# Designing a minibinder for EspR

The target is the nucleoid-associated protein EspR from Actinomycetes.

Target sequence: MKHLAPTLGQKLDRLFAFYHHRDEPELTTQAVATLVGQRIGEPVTVELLANARAGDVESLPTAMADALCDLFGVDRDYLRLSGSKDIDIDQRLRLWTAIRDRGLNHFAARATTMTREDLEMLIAEVNRFPVQRRVNAS

Starting binder sequence: DEIIIIDKRRVGKIEIFVVEDEESFKLFVEKFGPVIFANFDDDYKEYKEAKKAFLNGEGFFYPNQ

The predicted pose of the binder on its target:
């Protein structure tokens, strides 16, 4: 079974959804545009980034894409590539987000091999856990 | 010194464990070696490093191929 590469808009939304602690809001598009602009030394409009998130932009300048990855703490290959390593990075982001949202503070998984199909099964199983209460964050 | 597992599941060839606390988790990792793990208790600085390692694929633990 083959996995489709995420689009640019899907990747951006994934990064916003990933980059926060449980029970905290996502960074706003405006806040991210400001921070990226500071990193590259050129203004980045909120409109450009919002259009990219909406799927209305097919590509970003490399410097902006790299700064986004650096800001979110993700490998630059995530926004530079399509149909290869970006699929694997996207699965890890989805798995991390699923574990976070379920409140599974001390989670471990073991397997002799871990294919993309295995990771999809793991993500699906994590999403079947009841949401755990976070004592110190509630 | 004991490992307290509060939930155990299997999906295909993947074994999933939810461990009770940080102490049990450390013992689990020592006993079973490299596993996929996540600790989302934000009070500990080393968990920031675990997040980075996980995203880099360093948290996928399977026997040497």
């Amino acid at each position: 079974m083959k996995h489709l590469a995420p689009t640019l808009g899907q990747k951006l939304d994934r990064l916003f959804a990933f980059y926060h602690h449980r029970d905290e809001p996502e960074l706003t598009t405006q806040a991210v545009a400001t921070l990226v602009g500071q990193r590259i030394g050129e203004p980045v409009t909120v409109e450009l980034l919002a259009n990219a998130r909406a799927g209305d932009v097919e590509s970003l300048p490399t410097a902006m894409a790299d700064a986004l990855c650096d800001l979110f703490g993700v490998d630059r290959d995530y926004l530079r590539l399509s149909g290869s390593k970006d699929i694997d990075i996207d699965q890890r982001l989805r798995l991390w987000t699923a574990i976070r949202d379920r409140g599974l503070n001390h989670f471990a998984a073991r397997a002799t091999t871990m294919t993309r199909e295995d990771l999809e099964m793991l993500i699906a199983e994590v999403n079947r856990f009841p949401v755990q209460r976070r004592v110190n964050a509630s | 010194d004991e490992i307290i597992i509060i939930d155990k599941r299997r999906v295909g060839k993947i074994e999933i464990f939810v461990v009770e606390d940080e102490e049990s988790f450390k013992l689990f990792v020592e006993k079973f070696g490299p596993v996929i793990f996540a600790n989302f208790d934000d009070d500990y600085k080393e968990y920031k490093e675990a997040k980075k390692a996980f995203l880099n694929g360093e948290g996928f633990f399977y026997p040497n191929q």

All structures and effects on binding come from a computer model, not from measurements.

## The edges of the interface

What happens with glutamine in place of Arg9 and tyrosine in place of Phe28 in the binder? The pair is predicted to weaken binding greatly, so the starting design stays. Tyr28 makes fuller contact with the target's Arg110, but Gln9 trades a salt bridge to target Glu125 for a hydrogen bond and leaves target Phe129. Losing the charge pair may contribute.

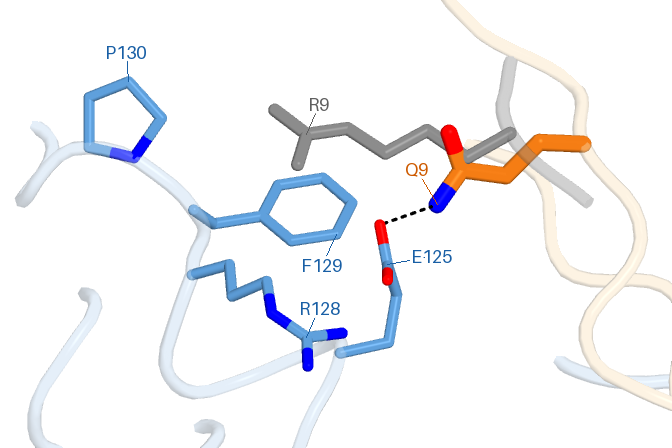
Glutamine in place of Arg9 near target Glu125 and Phe129, with the old side chain gray, the new one orange and target residues blue. Here and below, any dashes link polar atoms that lie close in one sampled model; the discussion ignores those that don't recur across predictions.

How does the binder fare with leucine in place of both Phe25 and Phe40, and asparagine in place of Tyr62? It is expected to be a stronger binder, and all three mutations carry forward. Phe40 only grazes the target's Asn105, whereas Leu40 pairs with its backbone and nestles against target Trp96, Ile99 and Arg100. Leu25 loses target Ala108 and position 62 has no lasting contact, so a better fit at 40 is the likeliest explanation, though unproven.

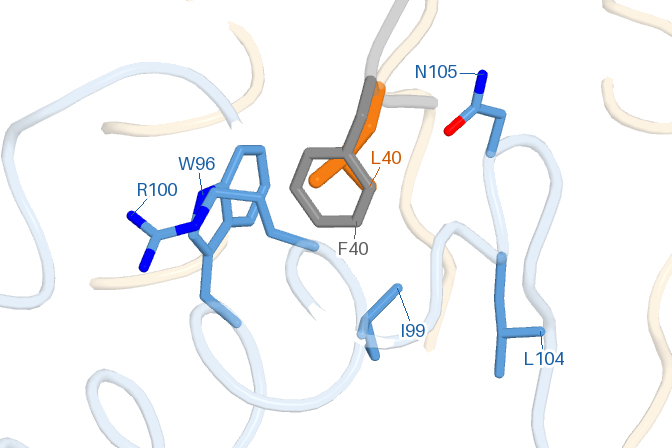
Leucine in place of Phe40, beside target Trp96, Ile99, Arg100 and Asn105.

## The surfaces around target Trp96 and Ala108

What about tyrosine in place of Ala38, methionine in place of Lys51 and leucine in place of Phe61? Against the best design so far, this is predicted to weaken binding and is dropped. Tyr38 reaches more nonpolar surface, but Met51 lacks lysine's hydrogen bonds to the target backbone at Phe18 and Tyr19, and Leu61 loses target Ala111. These losses may outweigh the gain.

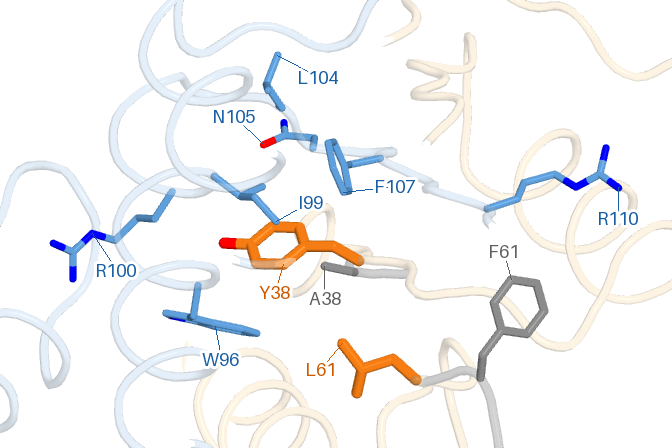
Tyrosine in place of Ala38 and leucine in place of Phe61, with target Trp96, Ile99, Phe107 and Arg110.

What follows from valine in place of Arg9, tryptophan in place of Tyr47 and tyrosine in place of Leu55? A weaker binder is expected, and none is kept. The salt bridge to target Glu125 goes again, and Trp47 loses target His21. Leu55 rests on the target's Phe18, Arg92 and Leu93, while Tyr55 finds no stable contact, perhaps because its ring is too large.

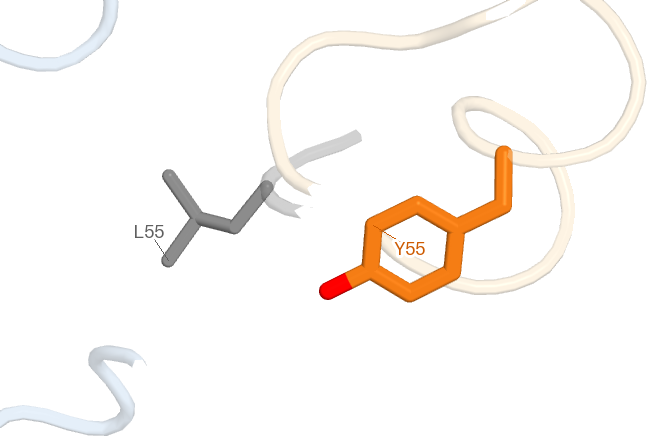
Tyrosine in place of Leu55, with the old binder overlaid on the new pose and no target residue near enough to draw.

How do tyrosine in place of Phe17 and valine in place of Phe37 compare? They are predicted to strengthen binding and join the best design so far. Tyr17 keeps the same contacts with target Ala108 and Arg110. Val37 gives up target Ala108, but its binder neighbours gain: Ile36 meets target Ala109, and Ala38 meets target Ile99 and Phe107. The smaller side chain may let this strand settle closer.

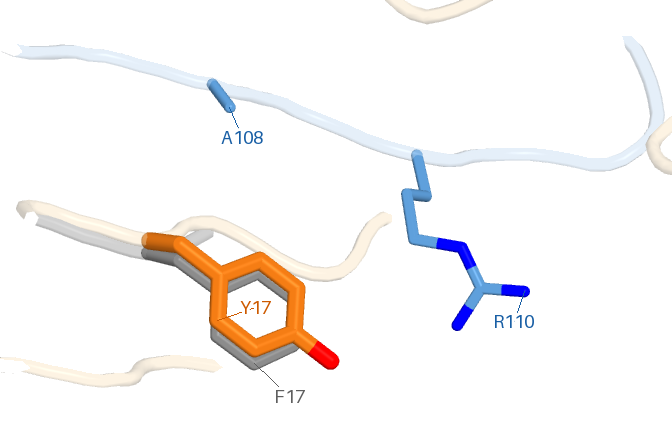
Tyrosine in place of Phe17, beside target Ala108 and Arg110.

What comes of lysine in place of Ala38, threonine in place of Asn39 and isoleucine in place of Lys51? This is expected to be a much weaker binder and is discarded. Lys38 loses alanine's backbone hydrogen bond to target Phe107 and its close fit against target Trp96 and Ile99, suggesting that a long, charged side chain suits this nonpolar patch poorly. Ile51 also loses target Phe18 and Tyr19, while position 39 remains peripheral.

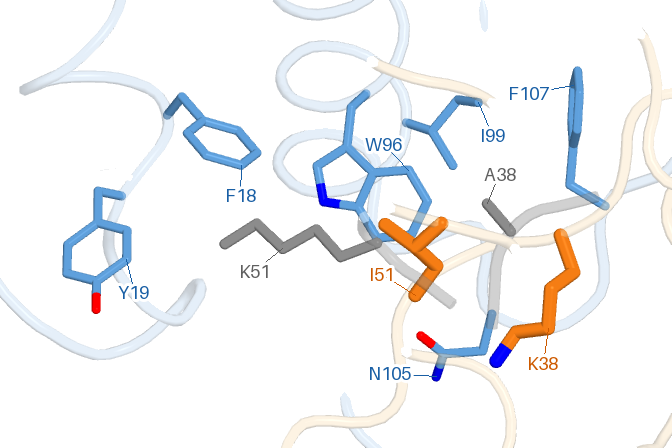
Lysine in place of Ala38 and isoleucine in place of Lys51, with target Phe18, Tyr19, Trp96 and Phe107.

What if the binder has phenylalanine in place of Tyr17, lysine in place of Glu23 and isoleucine in place of Gly59? Binding is predicted to weaken, so these are set aside. Position 17 keeps its contacts, and the other two have no lasting ones. However, binder Phe60 leaves target Arg92 and Leu95, possibly because its loop needs the flexibility of the adjacent glycine.

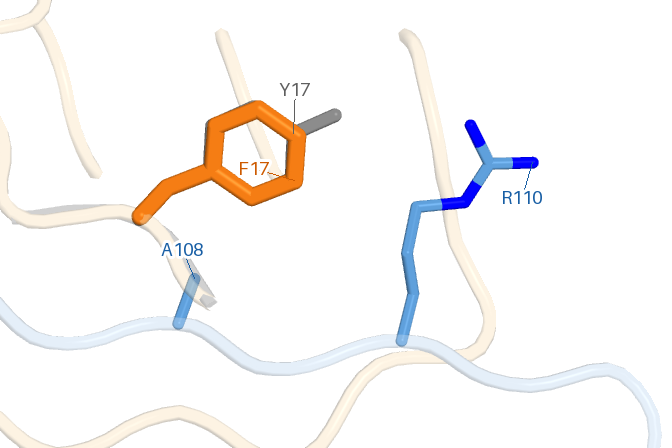
Phenylalanine in place of Tyr17, beside target Ala108 and Arg110.

## The binder's loops and helices

How does binding respond to isoleucine in place of both Val19 and Phe60, and leucine in place of Ile36? The mutations are predicted to weaken it and are not kept. Backbone pairing survives at 19 and 36, but Leu36 loses target Met114. Ile60 makes none of the aromatic ring's contacts with target Arg92, Leu95 and Leu119, so shape seems to matter even among hydrophobic residues.

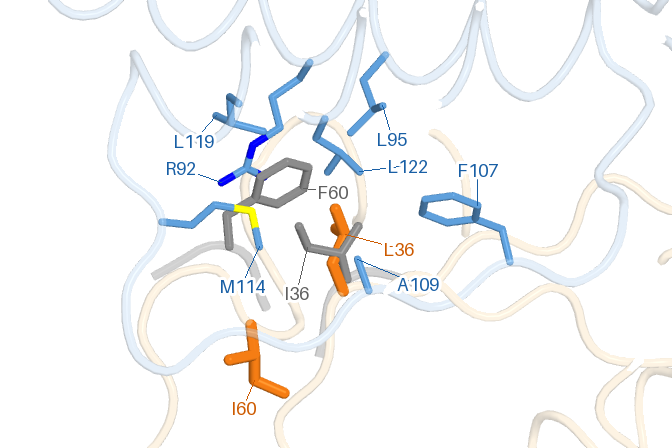
Leucine in place of Ile36 and isoleucine in place of Phe60, with target Arg92, Leu95, Met114 and Leu119.

And asparagine in place of Asp7 with tyrosine in place of Phe60? The result is expected to be a weaker binder and is dropped. Asn7 still lies against target Phe129, but Tyr60 loses all of phenylalanine's contacts. Its added hydroxyl may be hard to accommodate beside the target's leucines.

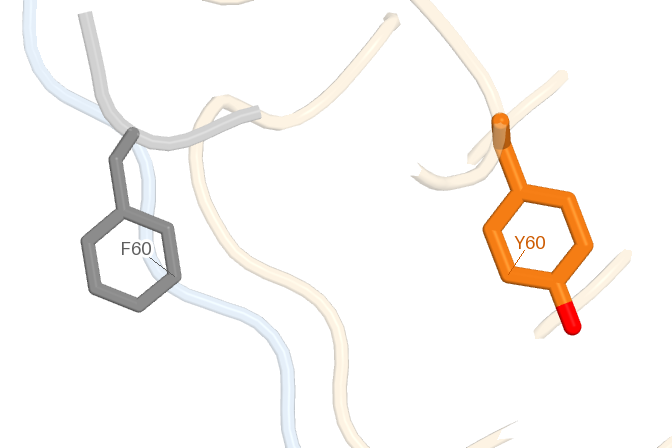
Tyrosine in place of Phe60, with the old binder overlaid on the new pose and no target residue within drawing range.

What do valine in place of Asp42 and alanine in place of Lys51 do? Predicted binding is about unchanged, and the best design so far stands. Val42 gives up a salt bridge to target Arg134. Ala51 loses the hydrogen bond to target Tyr19 but still touches target Phe18 and Trp96. Those polar links appear dispensable, although new contacts elsewhere may compensate.

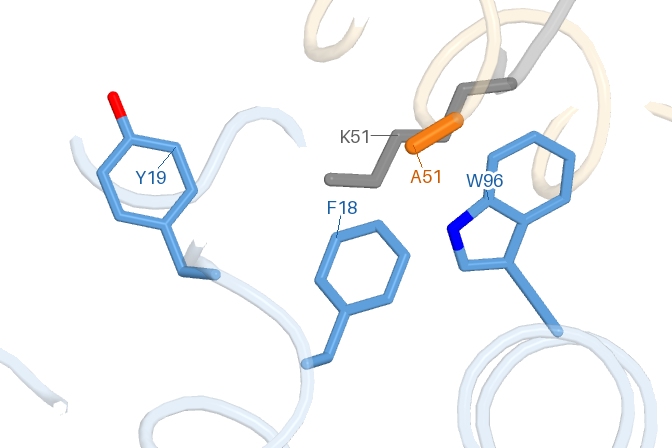
Alanine in place of Lys51, beside target Phe18, Tyr19 and Trp96.

What is the effect of glutamate in place of Asp42, tyrosine in place of Phe60 and aspartate in place of Asn64? Together they are predicted to weaken binding, and none carries forward. Glu42 keeps the salt bridge and adds contacts with target His21 and Arg22, while position 64 stays off the interface. Tyr60 again disengages, adding to the suspicion that its hydroxyl is costly.

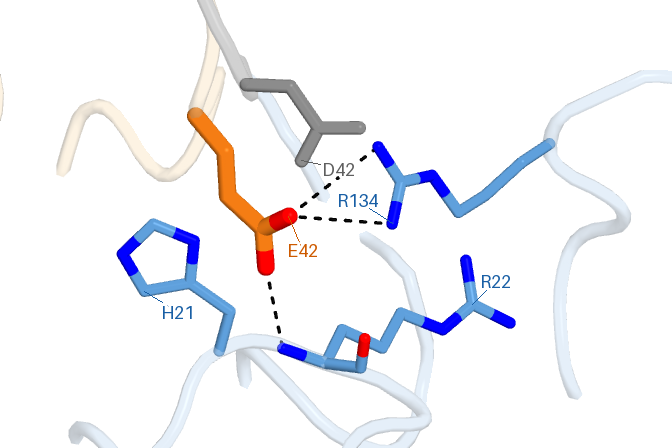
Glutamate in place of Asp42, with target His21, Arg22 and Arg134.

How does a trial with tyrosine in place of Phe32 and serine in place of Ala50 turn out? It is expected to give a stronger binder, which becomes the best design so far. Either ring at 32 lies against target Arg110, and neither residue at 50 holds a target contact. The contacts do not explain this gain.

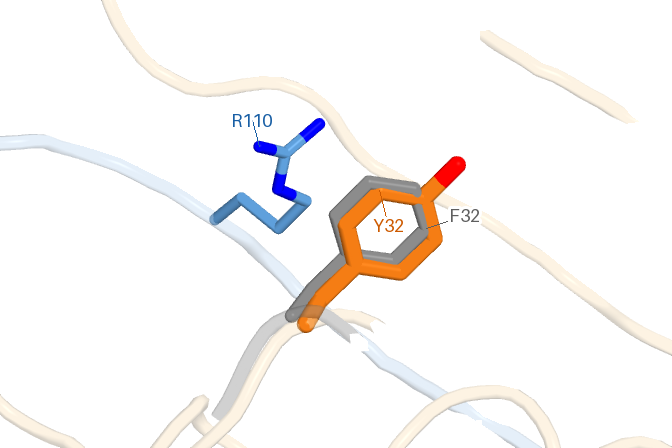
Tyrosine in place of Phe32, beside target Arg110.

What about tryptophan in place of Gly57 and aspartate in place of Gln65? These are predicted to weaken binding and are left behind. Trp57 gains target Arg92 and Leu119, but binder Phe60 loses both, along with target Leu95. The two rings may compete for one site. Position 65 remains out of contact.

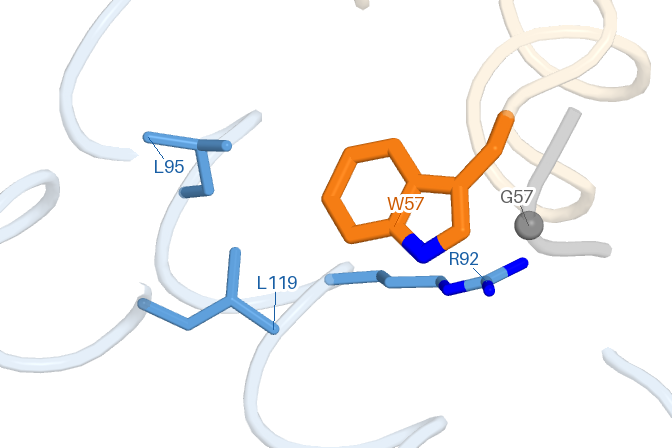
Tryptophan in place of Gly57, with target Arg92, Leu95 and Leu119.

Where do isoleucine in place of Leu40 and serine in place of Asp41 lead? The design is expected to bind about equally well, and neither is adopted. Ile40 preserves leucine's contacts and adds target Arg22, while position 41 exchanges a hydrogen bond to target His106 for one to target His21. The gains and losses may balance.

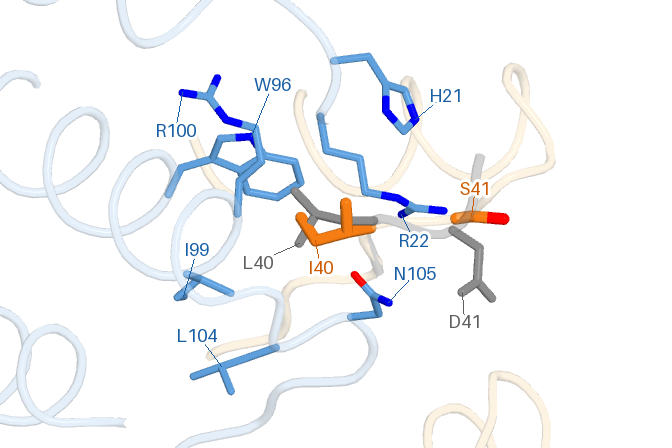
Isoleucine in place of Leu40 and serine in place of Asp41, with target His21, Arg22, Trp96 and Asn105.

## The patches around target Leu122 and Arg92

What happens with tryptophan in place of Ile14 and aspartate in place of Phe54? A much weaker binder is expected, so both are discarded. Trp14 keeps target Met114, Asp118 and Leu122 and reaches further residues, but Asp54 loses phenylalanine's hold on target Arg92, Leu95, Trp96 and Ile99. A carboxylate probably suits that largely nonpolar surface badly, though crowding at 14 could also contribute.

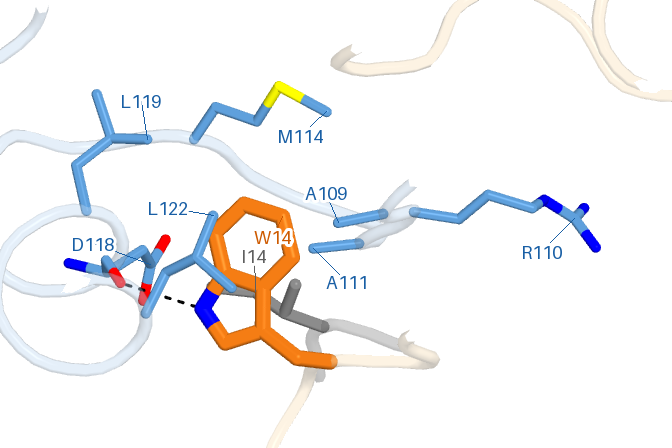
Tryptophan in place of Ile14, with target Met114, Asp118, Leu119 and Leu122.

How do tryptophan in place of Glu22, proline in place of Ala38 and arginine in place of Leu55 fare? They are predicted to weaken binding sharply and are dropped. Trp22 gains contact with target His106, but proline has no amide hydrogen to donate, and the backbone bonds to target Phe107 and Asn105 disappear. Arg55 loses target Arg92 and Leu93, perhaps through repulsion between the arginines.

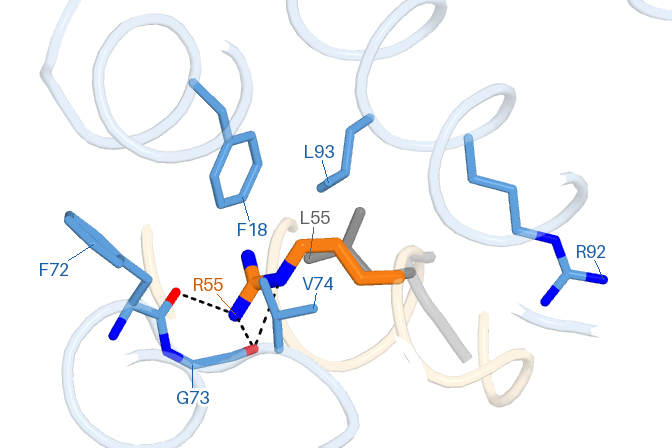
Arginine in place of Leu55, with target Phe18, Arg92 and Leu93.

What results from isoleucine in place of Glu15 and tryptophan in place of Leu55? This is expected to be a far weaker binder, and neither mutation is kept. Ile15 retains backbone pairing with target Arg110 but cannot form the salt bridge. Trp55 shifts from target Phe18 and Arg92 toward target Val74, Asp75 and Ile89, suggesting that it outgrows leucine's site.

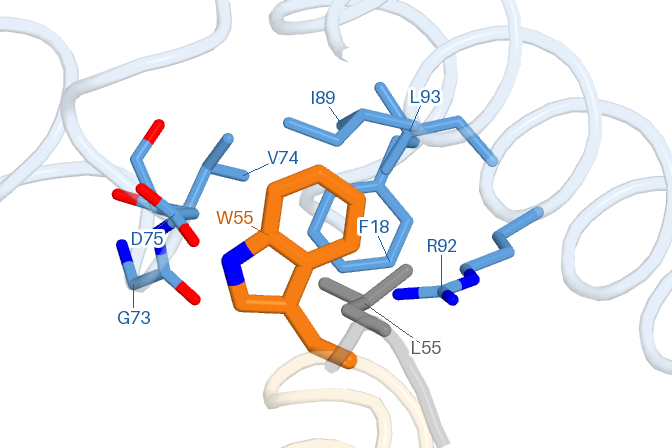
Tryptophan in place of Leu55, with target Phe18, Val74, Asp75, Ile89 and Leu93.

## What EspR wants from a binder

The best design overall is expected to be a much stronger binder than the start. It carries the new residues Tyr17, Leu25, Tyr32, Val37, Leu40, Ser50 and Asn62.

Final sequence: DEIIIIDKRRVGKIEIYVVEDEESLKLFVEKYGPVIVANLDDDYKEYKESKKAFLNGEGFFNPNQ

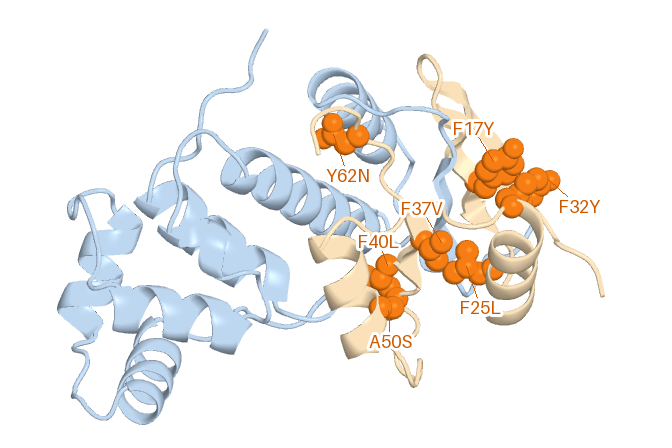
The final complex, with the target pale blue, the binder pale orange and side chains that differ from the start as orange spheres.

The predictions favor backbone pairing with the target from Asn105 to Arg110, through binder positions 15, 17 and 19 on one side and 36, 38 and 40 on the other. Beside target Trp96, they favor a small alanine at 38 and a branched aliphatic residue at 40. The binder's Ile14, Ile16, Phe54, Leu55 and Phe60 cover largely nonpolar patches, while its Arg9 and Glu15 pair with the charges of target Glu125 and Arg110. Binder positions 42 and 51 appear more tolerant.

Because mutations come in groups, individual preferences remain inferences. The predictions disfavor designs with proline or long side chains at 38, aspartate at 54, bulky rings or arginine at 55, neutral residues at 9 or 15, or changes that dislodge Phe60 from the target.